Researcher: The target is a bacterial citrate lyase acyl carrier protein: MISVGTTESNDCLISVKKHKKLEIFFINEEENPYANHIKKLINDYCLDNNHSNVFIEINDKGALDFCILARLKTALERLEK

The starting binder is a nanobody: QVQLVESGGGSVQAGGSLRLSCAASGYTIGDKATAWFRQAPGKGDERVAVIFPNGGGTNYADSVKGRFTISQDNAKNTVYLQMNSLKPEDTALYYCASEGGESPHGLTLNWGQGTQVTVSS

The two are predicted to dock like this:
Amino acid sequence: MISVGTTESNDCLISVKKHKKLEIFFINEEENPYANHIKKLINDYCLDNNHSNVFIEINDKGALDFCILARLKTALERLEK
Amino acid sequence: QVQLVESGGGSVQAGGSLRLSCAASGYTIGDKATAWFRQAPGKGDERVAVIFPNGGGTNYADSVKGRFTISQDNAKNTVYLQMNSLKPEDTALYYCASEGGESPHGLTLNWGQGTQVTVSS
Repeated sequence: MISVGTTESNDCLISVKKHKKLEIFFINEEENPYANHIKKLINDYCLDNNHSNVFIEINDKGALDFCILARLKTALERLEK
Repeated sequence: QVQLVESGGGSVQAGGSLRLSCAASGYTIGDKATAWFRQAPGKGDERVAVIFPNGGGTNYADSVKGRFTISQDNAKNTVYLQMNSLKPEDTALYYCASEGGESPHGLTLNWGQGTQVTVSS
């Protein structure tokens, strides 16, 4: 897996690998009231930018949407090189 | 109250440089991610640069990589955008954003009013 980001406060750690479909795993989903919003954010980004066949794991520590997307973009770029 | 005030915009010829400032109050920069966005006429918002919290690094849009640099000065509680090798395509209203007040979704941003950058050919 390729990992981008940190588990520090107000950041997130995103890990990606090639996969047979788009799949998103949210670590400790039940502990985060924004997990469904964040999974939708990631899913929409992937569809809009033609990322498929990727497994995405996110460990969110309160990151803003633009922080999540910046980490995600970097992770996916590194995976597809 | 969180407040963000942008400054440093203006008119410049293509190839020139400008340095934008985002003065923050009501929170400590470095504890939160800060982003610079721009809005060109007739276009949606573009995220230009991000500085991550806790020394987590920076990120740039492909259109500005190698030309723009985001940085911060903790003593002045200010985030900067150094813009070099400016192009007419960089003409936009530039504004900074960071974490806002409470939201059920935790996604509220505080935005400044912005500073205009105009690049003439």

How does it sit?

Modeller: The structures and effects on binding are computed, so treat them as plausible estimates rather than measurements. Numbering runs sequentially along each chain, not by an antibody scheme.

Binder A33, A35, F37, V50 and L109 surround the target's helical F66, while binder F52 rests against target C67, A70 and R71. CDR1 and CDR2 meet the target's E8 to D11 loop, and CDR3 reaches its helical Y34 and H37.

Researcher: Take that F52, along with binder L107, which touches target H37. How does binding shift, if at all, with F52H and L107R?

Modeller: It shifts sharply downward in the prediction, with no reliable pose. Both substitutions make hydrophobic contact residues more polar, so either could be responsible.

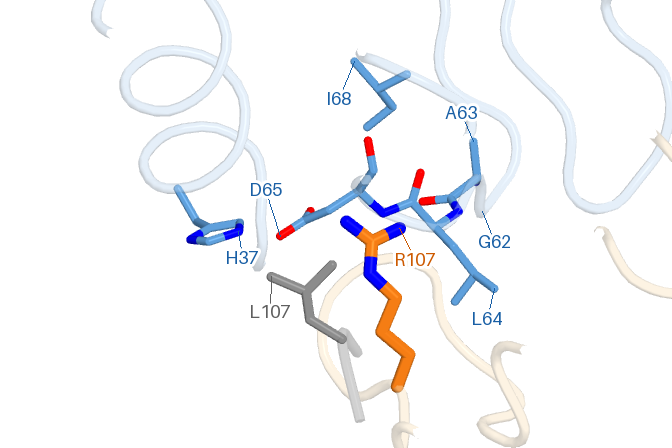
L107R is overlaid on the parent's pose near target H37, L64 and D65, with the old side chain gray, the new one orange and target residues blue. These views use one predicted model apiece and draw its polar contacts as dashes; the description keeps to bonds found in a majority of the models.

Researcher: In CDR3, H105 leans on target Y34 and G106 grazes target L64. Is H105Y with G106T harmful or helpful?

Modeller: Very harmful, as modelled, and the placement becomes uncertain. Tyrosine may be too large, or the loop may miss glycine's flexibility.

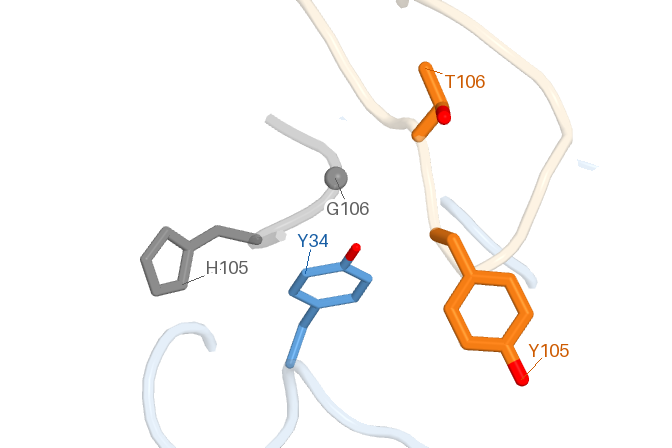
H105Y and G106T are overlaid on the parent's pose beside target Y34.

Researcher: CDR1's A33 nestles against target F66 and C67. Describe the change in predicted affinity from A33W together with H105Y.

Modeller: Predicted affinity falls steeply, leaving no dependable contacts to read. Tryptophan plausibly overfills alanine's space, though H105Y could contribute.

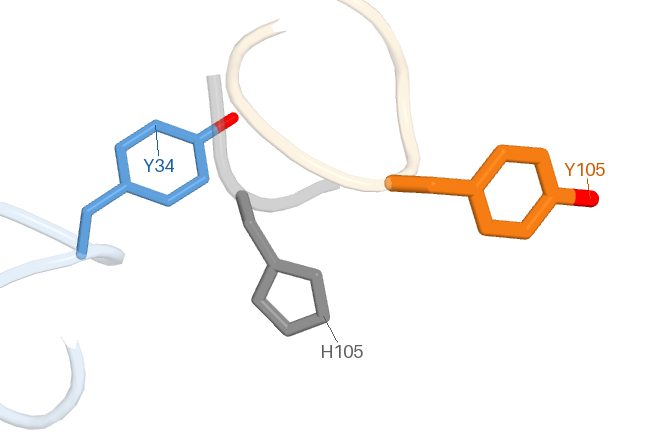
H105Y is overlaid on the parent's pose next to target Y34.

Researcher: The backbones of binder D31 and G56 hydrogen-bond to target N10 and R71, respectively. Does binding shift with D31S and G56S?

Modeller: Predicted binding hardly shifts, so the parent stays. Both backbone bonds persist, and S56 adds hydrogen bonds to target D11 and R71, but binder N54 loses its packing against target E8. The gains and losses may cancel.

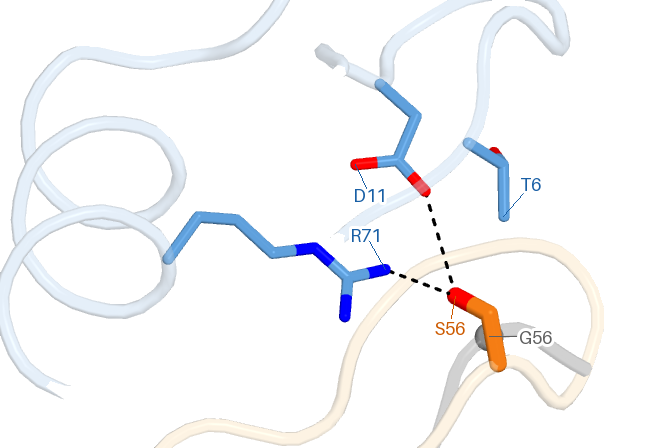
G56S is shown with target T6, D11 and R71.

Researcher: CDR2's P53 lies against target N10 and D11, and CDR3's E99 brushes target L64. Does P53H with E99Y help or harm?

Modeller: It is predicted to do great harm, and no clear arrangement emerges. Proline may shape CDR2 for that target loop, or either new ring may crowd the interface.

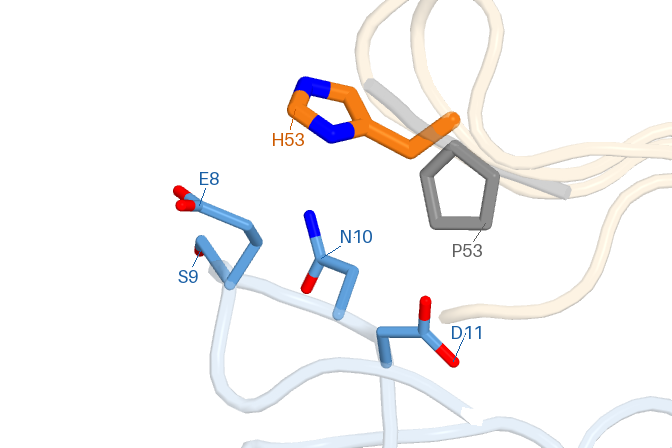
P53H is overlaid on the parent's pose by target E8, S9, N10 and D11.

Researcher: Return to binder A33, against target F66 and C67, and binder H105, against target Y34. What do A33W and H105V do to affinity?

Modeller: Predicted affinity drops greatly, without a trustworthy pose. A33W has now fared badly with different partners, which suggests crowding without isolating it.

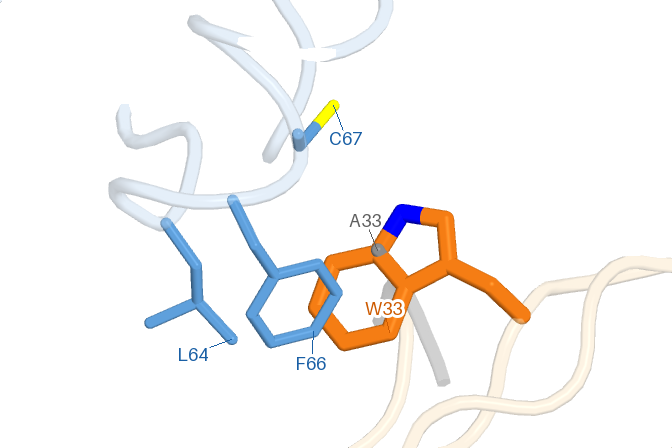
A33W is shown with target L64, F66 and C67.

Researcher: Binder S98 and S103 only skim target L64 and Y34, respectively. How does binding shift with S98P and S103D, plus A33L and H105F?

Modeller: Far downward, by prediction. The binder's position is unresolved; extra bulk at 33 and a proline constraining CDR3 are both possible causes.

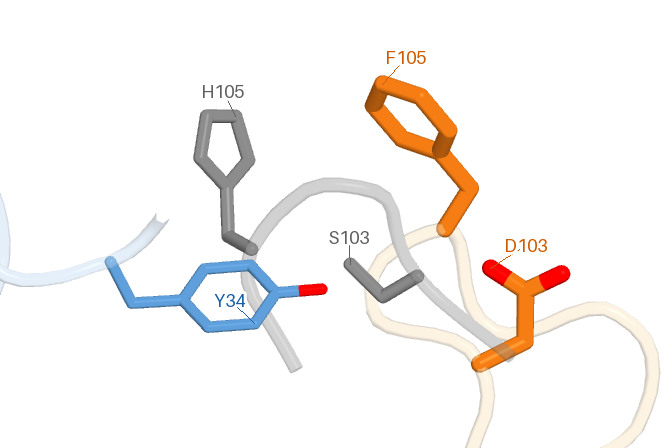
H105F and S103D are overlaid on the parent's pose near target Y34.

Researcher: Binder D31, K32 and P53 all meet target N10, while binder S103 lies by target Y34. Are D31N, K32R, P53N and S103P helpful or harmful together?

Modeller: Strongly harmful in the prediction, with no credible pose to explain why. Removing one proline and adding another could reshape the binding loops.

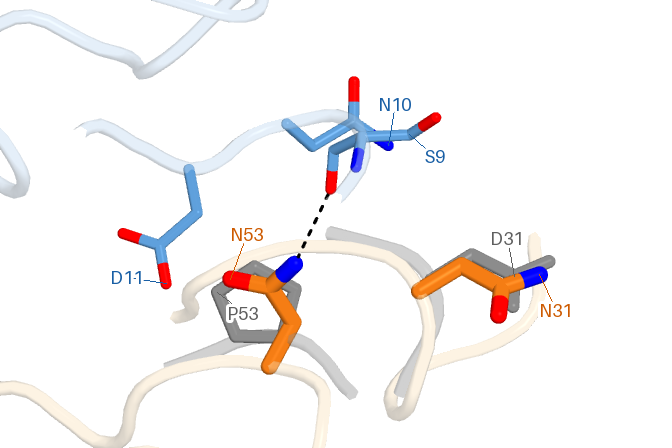
P53N and D31N are shown with target S9, N10 and D11.

Researcher: Binder F52 covers target C67, A70 and R71, and binder L107 meets target H37. Describe the effect of F52Y with L107R.

Modeller: Predicted affinity falls a long way, and the docking is uncertain. L107R is shared with the earlier F52H variant, so the arginine might explain both, and I cannot say whether the added hydroxyl is tolerated.

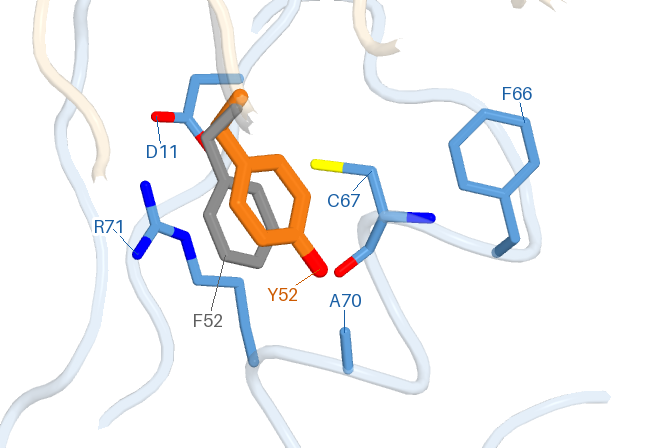
F52Y is overlaid on the parent's pose among target D11, F66, C67, A70 and R71.

Researcher: What shift comes from G56V, where the binder's backbone bonds to target R71, with L107M beside target H37?

Modeller: A large downward one in computed binding, with no settled pose. Serine was accommodated at 56, so branched valine may fit that spot poorly, although methionine could also matter.

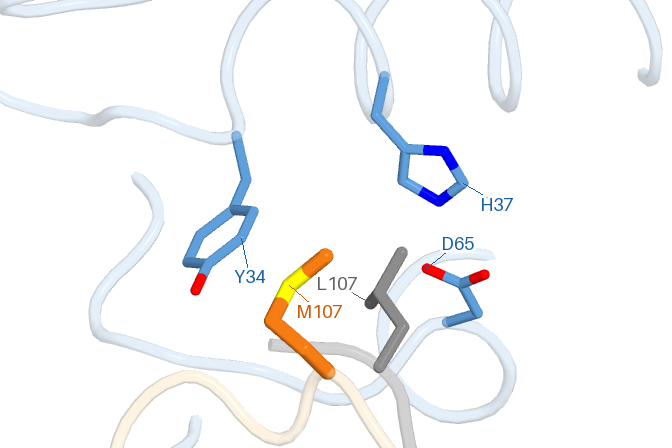
L107M is overlaid on the parent's pose near target Y34, H37 and D65.

Researcher: CDR2's N59 touches target A70 and hydrogen-bonds to T74. Binder P104 and G106 graze target Y34 and L64, and binder L107 meets target H37. Do N59D, P104K, G106R and L107Y help or harm?

Modeller: They help the modelled complex, and this variant becomes the parent. R106 lies against target Y34 and I38, forms a salt bridge with D60 on a target strand, and hydrogen-bonds to the target's A63 backbone. K104's backbone bonds to target Y34, which binder H105 releases. D59 and Y107 keep their predecessors' contacts. Arginine's reach and charge look like the main gain, but it is not isolated.

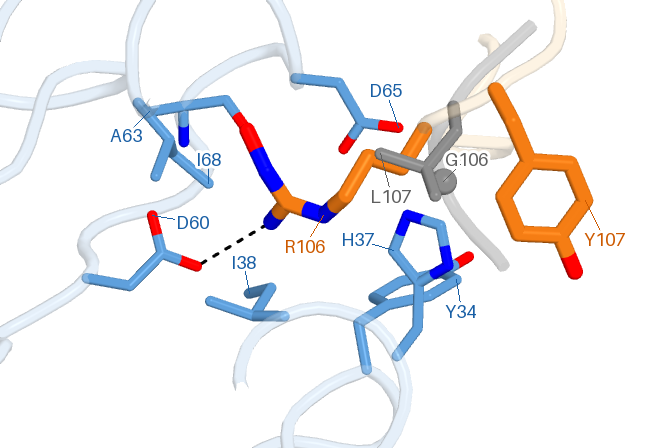
G106R and L107Y are shown with target Y34, H37, I38, D60 and A63.

Researcher: In this parent, binder T34 skims target F66 and binder E99 rests on target L64. How does affinity change with T34L and E99P, plus R106Y and Y107S at the contacts just described?

Modeller: Predicted affinity falls. L34 and P99 touch much as before, but Y106 only brushes target D65, S107 has no lasting contact, and K104 loses its bond to target Y34. Losing the salt bridge and nearby packing probably accounts for it.

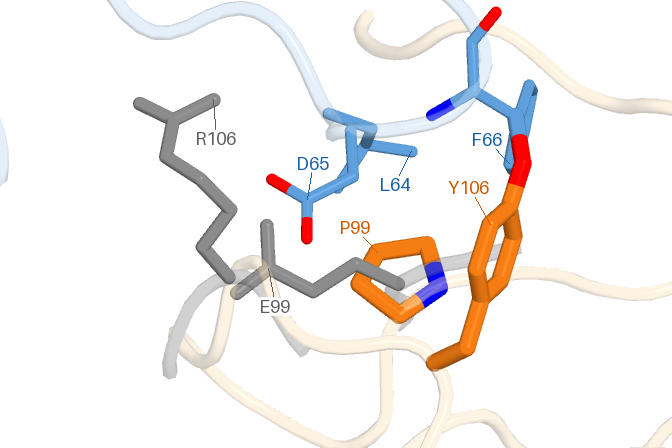
R106Y and E99P are shown near target L64, D65 and F66, with the parent overlaid on the variant's pose.

Researcher: Does binding shift with A33I alone, where alanine meets target F66 and C67?

Modeller: It shifts far downward in the prediction, and no convincing pose remains. This isolates position 33, where there seems to be room for little more than a methyl group.

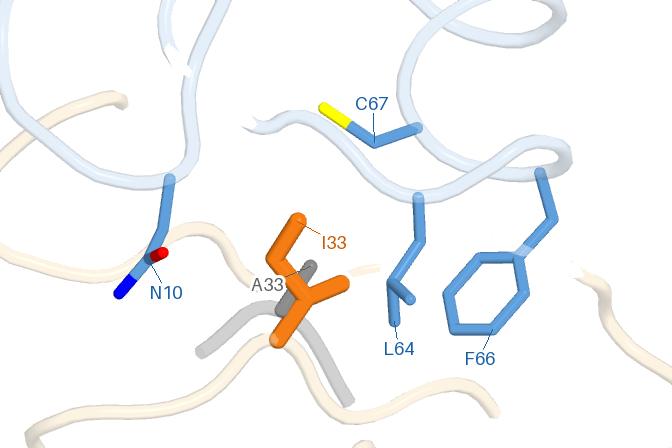
A33I is shown with target N10, L64, F66 and C67.

Researcher: Binder D59 touches target A70 and bonds to T74, while binder Y107 rests on target H37. Is D59E with Y107L harmful or helpful?

Modeller: Helpful, as predicted, and both are carried forward. E59 keeps target A70 and trades the T74 bond for a salt bridge with K73, presumably through its longer reach. The restored L107 contacts target Y34 and H37. Binder V50 gains target A70, and binder H105 regains target Y34 as K104's bond goes. Either substitution could supply the benefit.

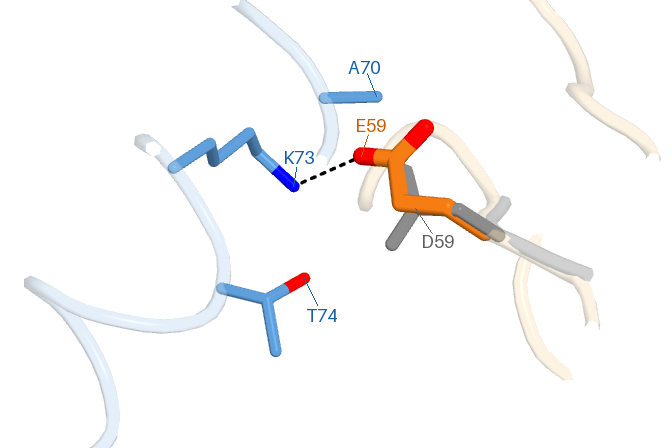
D59E is shown with target A70, K73 and T74.

Researcher: Binder A33 still sits against target F66 and C67. Describe the change from A33L alone.

Modeller: Predicted affinity falls heavily, with no well-defined complex. Leucine branches differently from isoleucine yet fares similarly, which points to size as the problem.

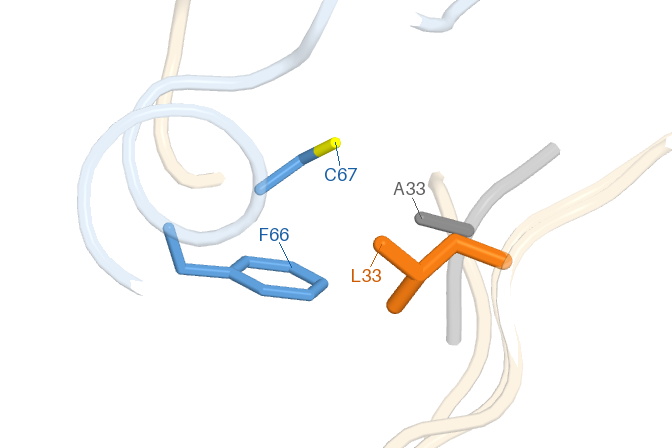
A33L is shown with target F66 and C67.

Researcher: Binder G56 bonds through its backbone to target R71, and binder R106 lies along target Y34 and I38. Which way does binding shift with G56P and R106K?

Modeller: Steeply downward, as computed, and the pose is doubtful. Proline may distort the CDR2 backbone, while lysine lacks arginine's flat, hydrogen-bonding head. Their effects cannot be separated.

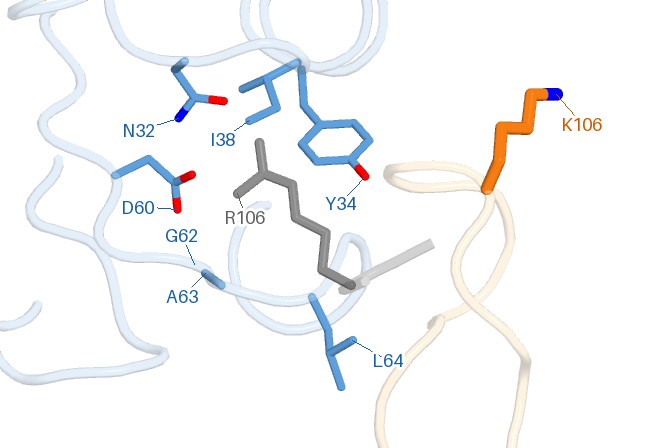
R106K is overlaid on the parent's pose near target Y34, I38, D60 and A63.

Researcher: Binder E99 rests against target L64. Is E99N harmful or helpful?

Modeller: Very helpful in the prediction, so it is kept. N99 still touches target L64. Binder K104 regains its backbone bond to target Y34 as H105 lets go, and binder R106 exchanges target I38 for G62. These modest changes do not explain so large a gain. Perhaps a small, neutral amide is easier to bury beside leucine than a carboxylate. Tyrosine and proline also removed the charge, but they differ in shape and came with other substitutions.

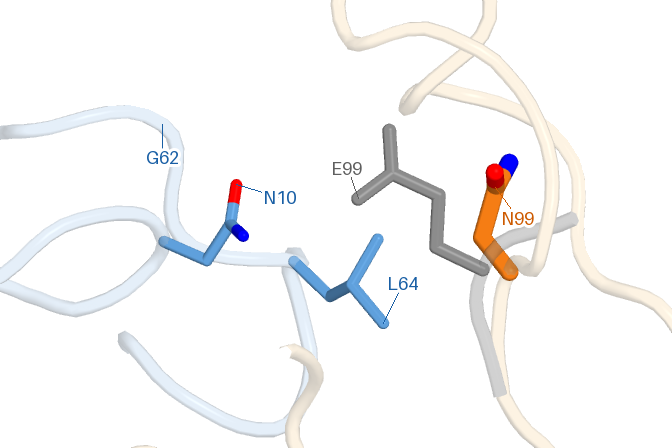
E99N is shown with target N10, G62 and L64.

Researcher: Which design comes out best overall?

Modeller: The one carrying N59E, E99N, P104K and G106R relative to the start: QVQLVESGGGSVQAGGSLRLSCAASGYTIGDKATAWFRQAPGKGDERVAVIFPNGGGTEYADSVKGRFTISQDNAKNTVYLQMNSLKPEDTALYYCASNGGESKHRLTLNWGQGTQVTVSS

It is predicted to bind far better than the starting design, with a confidently modelled interface.

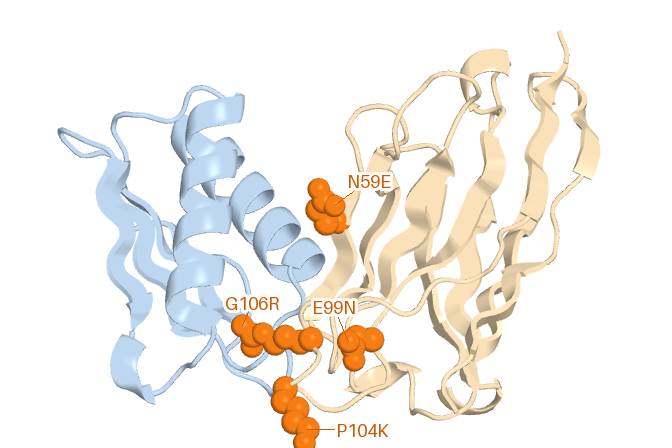
The whole final complex is shown with the target pale blue, the binder pale orange and the side chains that differ from the start as orange spheres.

Researcher: What does this target want from a binder?

Modeller: The predictions favor a close hydrophobic fit around target F66, supplied by binder A33, A35, F37, V50 and L109, with F52 on the same target helix and P53 against the target's N10 loop. The clearest preferences are a small alanine at binder position 33 and neutral asparagine over glutamate at 99. Combined substitutions also support arginine at 106 reaching target D60, glutamate at 59 reaching target K73, and leucine at 107 against target Y34 and H37. Binder K104 bonds through its backbone, so its charge may be incidental.

The predictions argue most firmly against bulk at binder position 33. More tentatively, they disfavor valine or proline at 56, arginine or serine at 107, and replacing F52, P53 or R106.